Side-chain changes in a minibinder against a LysR substrate-binding domain

The starting design was a 69-residue minibinder, with two helices and a short strand set against a LysR substrate binding domain-containing protein from an unclassified Paraburkholderia. All structures and outcomes here were computed, and none was measured.

Target sequence: MQVSALLFDELKDGQLDLALCFTPQTVADEELQSDDIGSQRYRIVARQGHPLAHTPADPCLLQAANWLLPLPGHGLRQIVDRYFQDHDLASPQAVIETDASISLLTSLLRNSDLITMLTEQMLQTYAGRDLAALPYETALFESKVQLFYRRKTPMSPAVRRFRSTLHEALTDS

Starting design: SERERLAAATAKAMNDIDDAIDERERADGEDLADARRDEAAAGDRVRELVEELVRYLQVNPERIQFRRR

This is the structural model for those sequences.
């Protein structure tokens, strides 16, 4: 949310052409146009055979697990924090904080007892092979996807191409 | 870092497609076929980059800025 205010100023004064945002709920601004692309639902995931895959859901066990999380300031941390706040628990400390590619991240999961969040969509791809979703409720693990740009400024052909390509990649077929 | 690598690749891909579109618009005669092939190749690179970027954002959801120079 607060990061969005600075981002919106940069869009309005021409420093940015496009901004792609993942937020708990959609936001709006009178000077910007938004494409509400949809939402991404996350699952808590681990290697197949992880101890928590065969254990009934328990937020305390989840809190104690070895978390892999993105770097600070990432919207995913807000989602994790909200889950534990809703259960009156402190957020876990990440064992690993990383800015890794999907290939490295999923390899770490497959070869350890680390857990993280991945989208349901990602689990169904080759990147999600040999990973499993843990038996935790997913309704609280959602982010909205919005693409922002200036309302009154014509979009260059290159920016228009990039926007349409983003829509294709982010939309389920 | 992966974020920095993707940001640089995005800037390059946007500049390359922008240049390819301009060149295609100026091309005539025999040059037009080559300009169209170059634009298509730049477009393919944009698509590949966007697919990689979306995969990155699915595990590192954060705002992404797209700038041209």
């Amino acid at each position: 949310m607060q990061v969005s205010a600075l981002l919106f100023d940069e869009l309005k004064d021409g420093q940015l052409d496009l901004a792609l945002c993942f937020t708990p709920q959609t936001v709006a601004d009178e000077e910007l146009q938004s494409d509400d692309i949809g939402s991404q639902r996350y699952r808590i995931v681990a290697r197949q055979g992880h101890p928590l895959a065969h254990t009934p859901a328990d937020p305390c066990l989840l809190q104690a697990a070895n978390w892999l999380l993105p770097l600070p300031g990432h919207g995913l941390r807000q989602i994790v924090d909200r889950y534990f706040q809703d259960h009156d628990l402190a957020s876990p400390q990440a064992v690993i904080e990383t800015d890794a590619s999907i290939s490295l991240l999923t390899s770490l999961l497959r070869n350890s007892d680390l857990i993280t969040m991945l989208t349901e969509q990602m689990l169904q791809t080759y990147a999600g092979r040999d990973l499993a979703a843990l038996p935790y409720e997913t309704a609280l693990f959602e982010s909205k996807v919005q693409l922002f740009y200036r309302r009154k400024t014509p979009m260059s052909p290159a920016v228009r191409r990039f926007r349409s390509t983003l829509h294709e990649a982010l939309t389920d077929s | 870092s992966e974020r920095e690598r993707l940001a640089a690749a995005t800037a390059k891909a946007m500049n390359d497609i922008d240049d390819a579109i301009d060149e295609r618009e100026r091309a005539d005669g025999e040059d037009l076929a080559d300009a169209r092939r170059d634009e298509a190749a730049a477009g393919d690179r944009v698509r590949e980059l966007v697919e990689e970027l979306v995969r990155y954002l699915q595990v590192n959801p954060e705002r992404i800025q797209f700038r041209r120079r």

The binder's helices lay along the target helix spanning Pro157 to Leu170. Its strand, Ile64 to Phe66, formed backbone hydrogen bonds with target Asp17, Leu18 and Leu20, and two arginines just beyond it met acidic target side chains.

In trial 1, the Asp18→Leu variant was predicted to bind far less tightly than the start. Asp18, in the binder's first helix, had rested against target Ala158. The variant could not be placed reliably, so its contacts offered no explanation, and the start remained the working design.

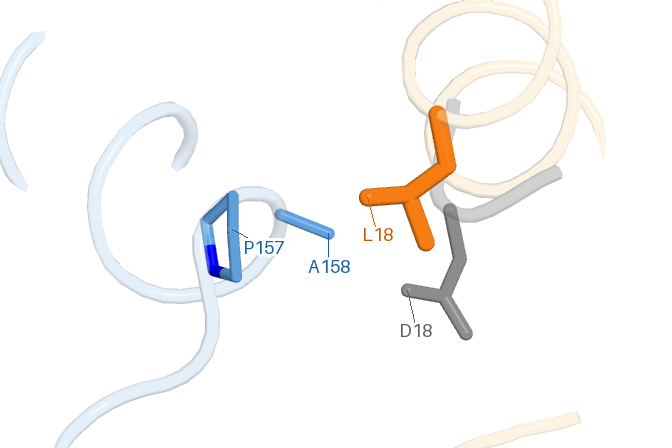
Asp18→Leu near target Pro157 and Ala158, with the old side chain gray, the new one orange and target residues blue. Each close-up shows one of several predicted models, with close polar atoms joined by dashes; the text goes by what most predictions agree on, which may be fewer bonds.

Carrying Arg3→Asn and Arg68→Val, the binder in trial 2 was expected to attach less firmly. The Arg3 backbone had hydrogen-bonded to target Asp99, and Arg68, in the tail, had formed a salt bridge with target Asp17. Losing that charge pair may have mattered, but no dependable pose emerged. Neither mutation was kept.

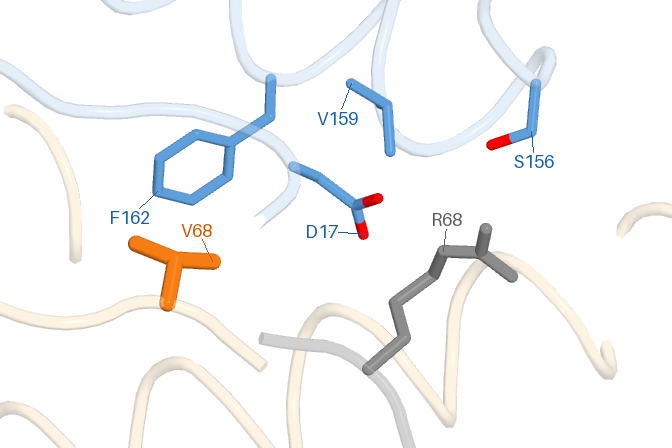
Arg68→Val near target Asp17 and Ser156, with the variant overlaid on the earlier pose.

Modelling Glu62→Gln with Arg67→Glu in trial 3 suggested much poorer binding. These loop residues flanked the binder's strand: Glu62 had touched target His74, and Arg67 had paired with target Glu10. The charge reversal plausibly introduced repulsion, although the variant's placement was uncertain. Both were dropped.

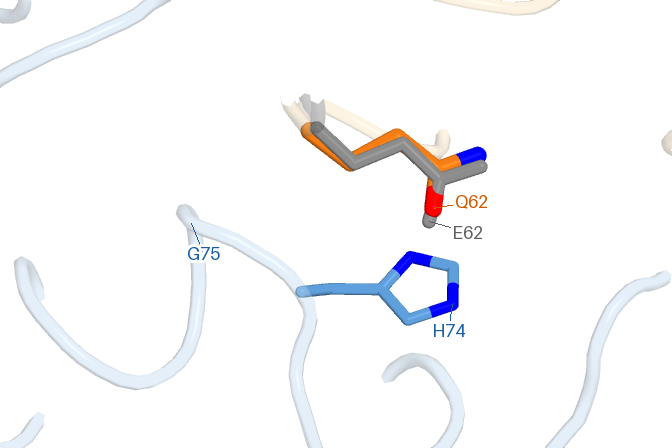
Glu62→Gln beside target His74 and Gly75.

For Ile17→Leu, in trial 4, predicted affinity went sharply up. In the first helix, isoleucine had touched target Ala158, whereas leucine also reached target Arg161. Neighbouring binder Asp18 gained hydrogen bonds to target Ser156 and the Ala158 backbone, though a few contacts elsewhere disappeared. Leucine branches farther from the backbone and suits helices better, which may have improved the seating. This became the working design.

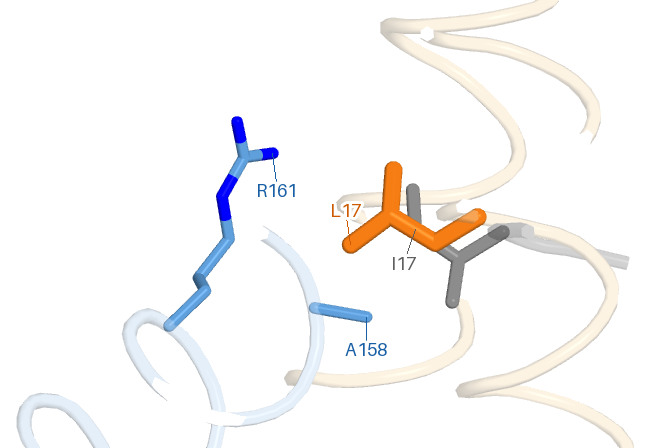
Ile17→Leu beside target Ala158 and Arg161.

In trial 5, Leu53→Val with Val59→Tyr made predicted binding little different. Both lay in the second helix. Shortening residue 53 gave up target Phe162, while Tyr59 kept target Ile102 and added Leu76 and Leu105. Loss and gain may have cancelled, and the working design stayed unchanged.

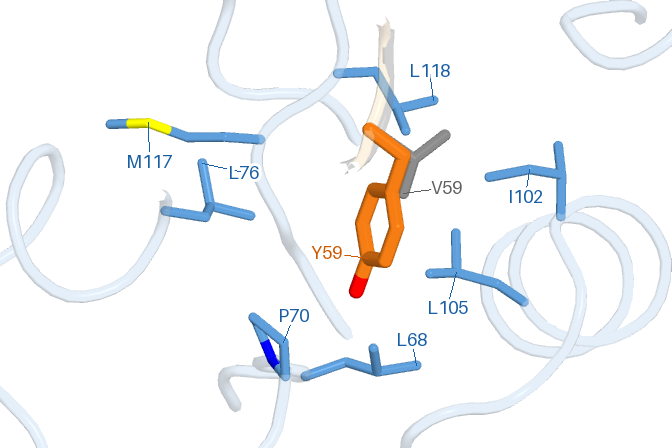
Val59→Tyr among target Leu76, Ile102 and Leu105.

Leu57→Ile and Arg63→Met together raised predicted binding in trial 6. Residue 57, in the second helix, stayed against target Phe22 and gained a hydrogen bond from its backbone to target Gln40. Loop residue 63 still touched target Leu7 and Cys21, a nonpolar patch that may suit methionine better than arginine. Their contributions could not be separated, and both were carried forward.

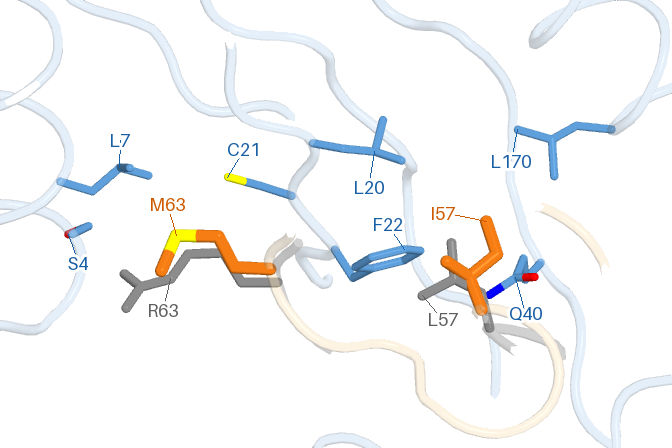
Leu57→Ile and Arg63→Met near target Leu7, Cys21, Phe22 and Gln40.

The Met63→Ile and Phe66→Leu variant of trial 7 was predicted to bind more tightly than the working design. Both positions kept their partners, with strand residue 66 still against target Leu18 and Phe162. Elsewhere, binder Ile64 gained packing against target Leu20, binder Arg67 regained its salt bridge to target Glu10, and binder Gln58 hydrogen-bonded to target Ser173. The strand perhaps settled more snugly. Both mutations joined the working design.

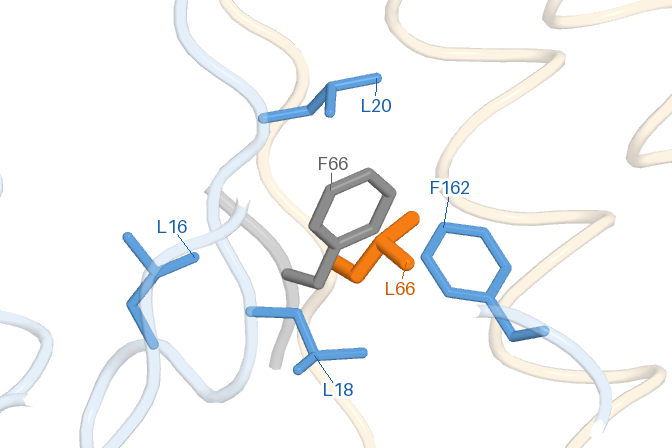
Phe66→Leu among target Leu18, Leu20 and Phe162.

With Gly43→Gln and Gln58→Ile in its second helix, the binder in trial 8 was expected to hold less firmly. Gln43 gained a hydrogen bond to target Arg161, but residue 58 lost those to target Thr119 and Ser173, and binder Ile57 lost its bond to target Gln40. The losses probably outweighed the gain, and the pair was discarded.

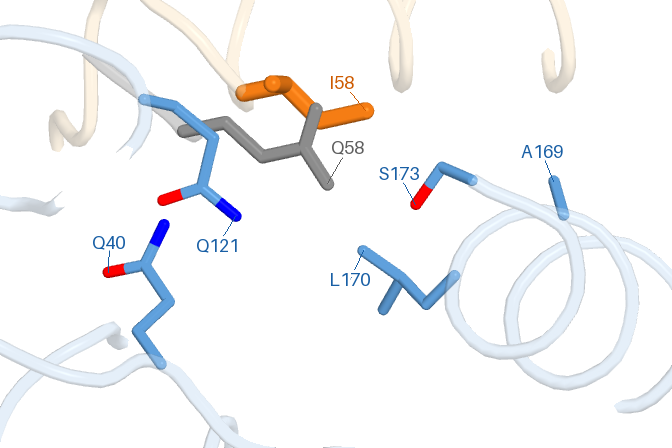
Gln58→Ile near target Gln40, Gln121 and Ser173.

Calculations on Met14→Val with Val54→Leu, in trial 9, pointed to far poorer binding. Val14 still touched target Ala158, Val159 and Phe162, and Leu54 added target Phe22 to Ala169 and Leu170. However, binder residues 57 and 58 lost their backbone hydrogen bonds to the target. Extra bulk may have shifted the second helix, or valine filled less space beside the first. Neither was retained.

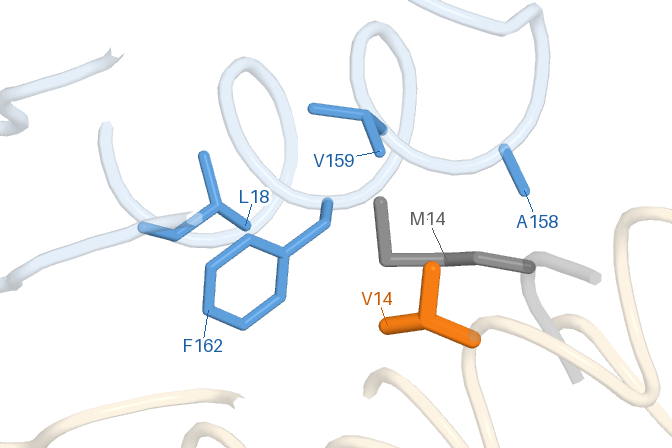
Met14→Val beside target Ala158, Val159 and Phe162.

For Gly43→Tyr with Val54→Met, in trial 10, computed affinity went down. Tyr43 lay against target Arg161 and Met54 added target Leu166, yet the same two backbone bonds vanished. Both enlargements of residue 54 thus accompanied similar losses, suggesting limited room, although neither was tested alone. The working design stood.

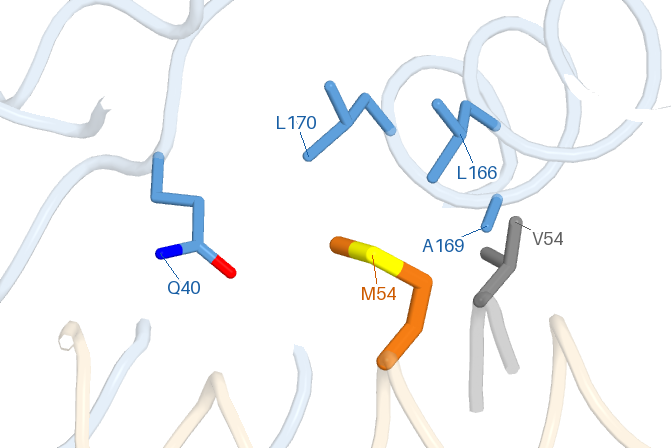
Val54→Met against target Leu166, Ala169 and Leu170.

Ile21→Tyr with Gln58→Tyr made predicted binding weaker in trial 11. Residue 21, in the first helix, stayed on target Pro157. Tyr58 spread over target Thr119, Gln121 and Met122 and hydrogen-bonded to the Ala169 backbone, but lost glutamine's bonds to target Thr119 and Ser173. Broader packing apparently did not compensate, and both were dropped.

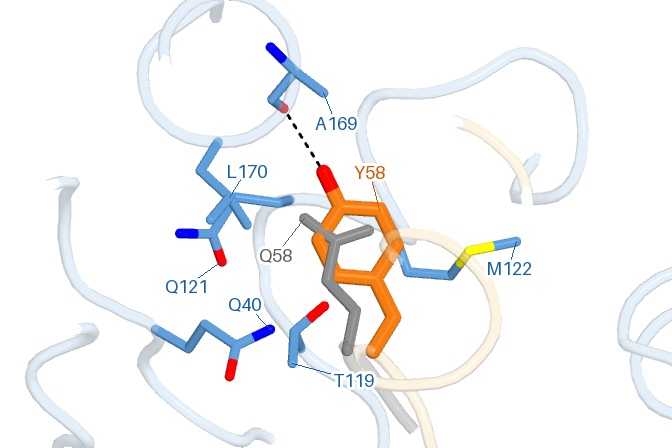
Gln58→Tyr near target Thr119, Gln121 and Ala169, with the old binder overlaid on the new pose.

In trial 12, Leu66→Arg greatly lowered predicted binding. Leucine had sat against target Leu18 and Phe162 while its backbone paired with the target strand. The variant found no trustworthy pose, plausibly because burying a charge among nonpolar side chains is costly. Leucine stayed.

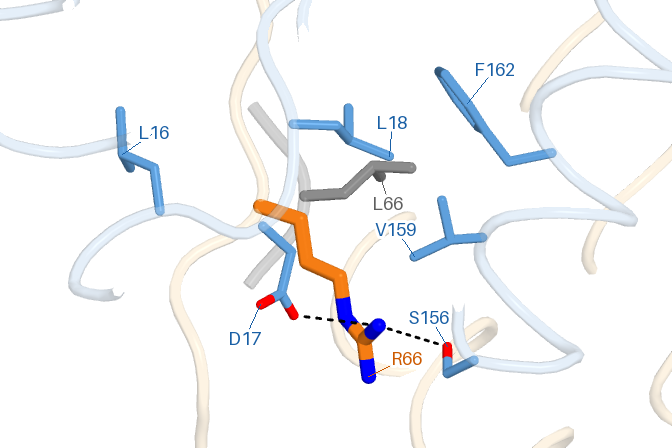
Leu66→Arg near target Asp17, Leu18 and Phe162.

The trial 13 variant, combining Asp18→Leu with the reversion Ile57→Leu, was modelled as binding far less tightly. Leu18 in the binder still touched target Ala158 but could not supply aspartate's hydrogen bonds, and residue 57 lost its bond to target Gln40. Since Asp18→Leu alone had fared badly in trial 1, it probably contributed here. Neither was adopted.

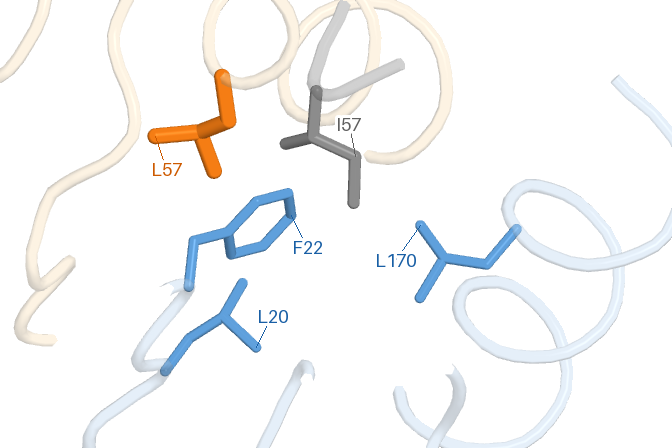
Ile57→Leu among target Leu20, Phe22 and Leu170.

Carrying Pro61→Val, the binder in trial 14 was expected to attach less firmly. Valine kept target Phe22 and Tyr42, lost Thr119, and gained Leu76 and a backbone bond with Gly75. These contacts did not explain the decline, though proline's rigidity may have helped shape the loop before the strand. Proline was retained.

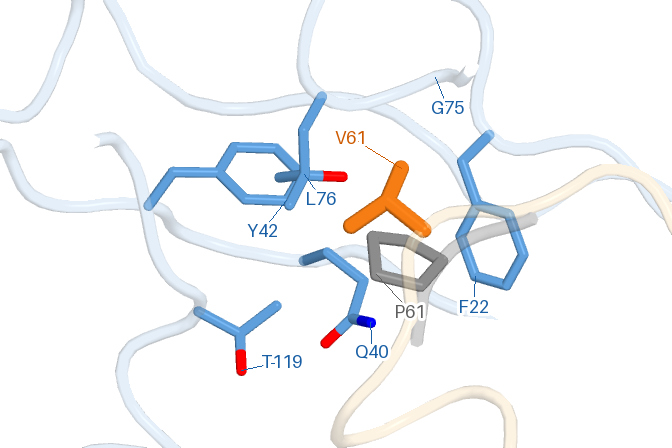
Pro61→Val near target Phe22, Tyr42, Gly75 and Thr119.

Modelling Ile64→Gln in trial 15 suggested much poorer binding. Glutamine preserved the packing and backbone pairing with target Leu20, but binder Leu66 and Arg67 lost hydrogen bonds to the backbones of target Asp17 and Gln15, respectively. Isoleucine is nonpolar and favors strands, so replacing it may have loosened this segment. The mutation was dropped.

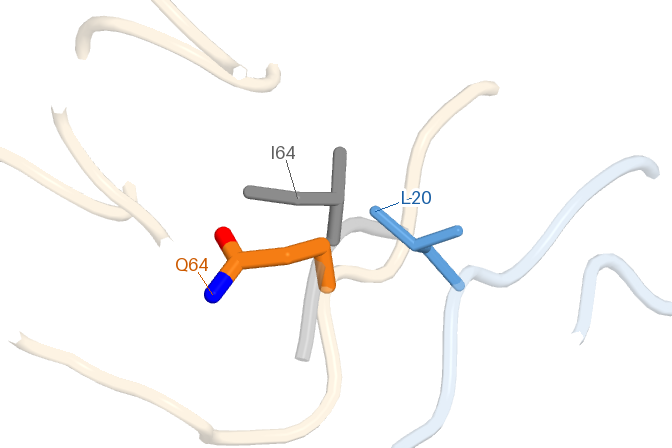
Ile64→Gln beside target Leu20.

For Thr10→Tyr with Asn60→Tyr, in trial 16, predicted affinity fell. Tyr10, in the first helix, kept target Phe162 and added Asp17. Loop residue 60, which had only grazed target Ile102, now reached Pro70, Asp99 and Ala100. Meanwhile binder Val54 and Gln58 lost contacts, suggesting that the rings displaced the second helix. Neither was kept.

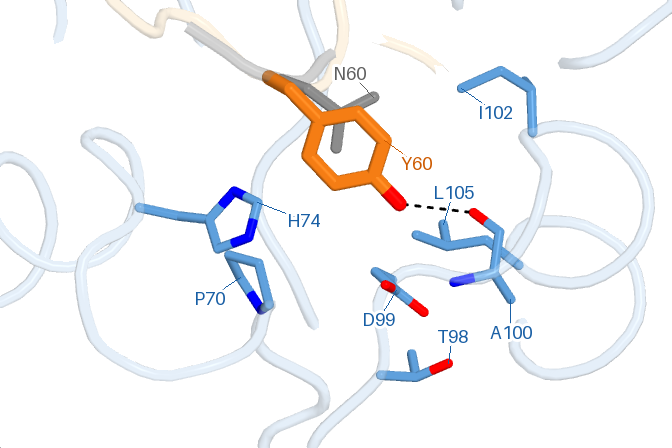
Asn60→Tyr near target Pro70, Asp99 and Ala100, with the old binder overlaid on the new pose.

Gln58→Tyr with Ile63→Trp made computed binding weaker in trial 17. Tryptophan extended beyond target Leu7 and Cys21 to Val3, Ser4, Phe22 and Thr23, while Tyr58 again lacked the bonds to target Thr119 and Ser173. That recurring loss was a plausible cause, though never isolated. The working design was unchanged.

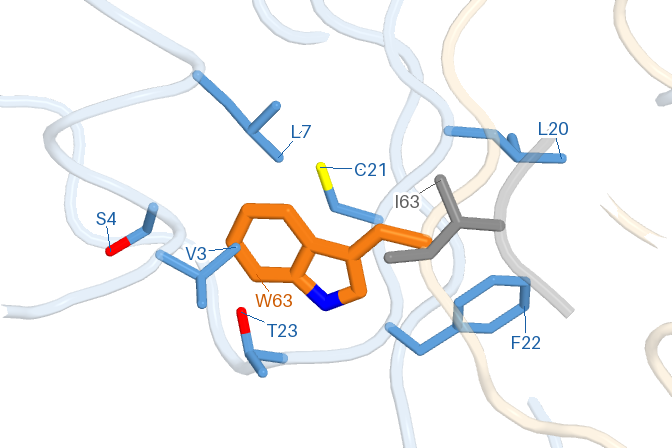
Ile63→Trp among target Val3, Leu7, Cys21 and Thr23.

In trial 18, Arg47→Asp with Val59→Ala lowered predicted binding. In the second helix, Asp47 stayed against target Thr165, adding a hydrogen bond to it and a salt bridge to target Arg161. Ala59 scarcely reached target Ile102 and Met122, where valine had packed. The lost nonpolar contact may have outweighed the polar gains, and both were discarded.

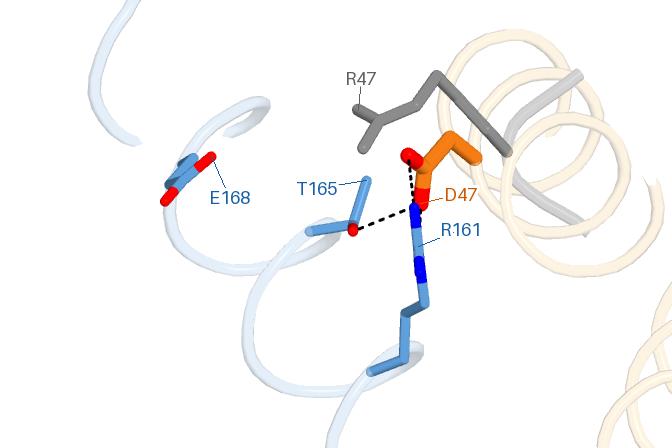
Arg47→Asp beside target Arg161, Thr165 and Glu168.

The best design overall came from trial 7. It carried Ile17→Leu, Leu57→Ile, Arg63→Ile and Phe66→Leu, and was predicted to bind far better than the start, with a confidently modelled interface.

Final design: SERERLAAATAKAMNDLDDAIDERERADGEDLADARRDEAAAGDRVRELVEELVRYIQVNPEIIQLRRR

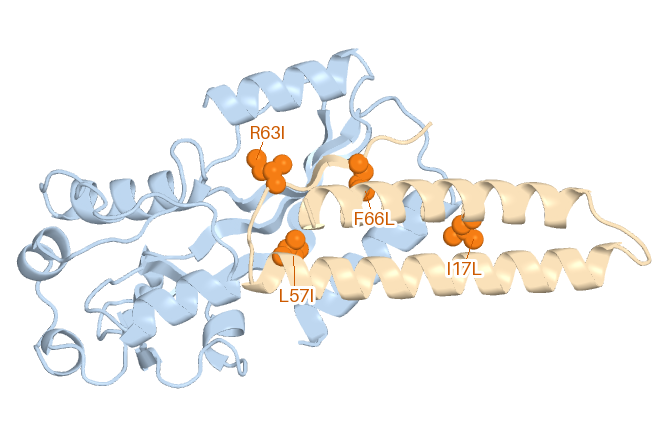
The final complex, with the target pale blue, the binder pale orange and side chains differing from the start as orange spheres.

Against the target helix around Ala158 and Phe162, the predictions favored leucine at binder position 17 beside a hydrogen-bonding Asp18. Along the target strand, they favored backbone pairing supported by nonpolar binder Ile64 and Leu66, with Pro61 in the preceding loop. Evidence from paired mutations, which is less certain, supported binder Met14, compact nonpolar side chains at 54, 57, 59 and 63, glutamine at 58, and arginines at 67 and 68 facing target Glu10 and Asp17. The predictions argued against leucine at binder position 18, polar or charged replacements at 64 and 66, and bulky additions that won new contacts at the expense of existing hydrogen bonds.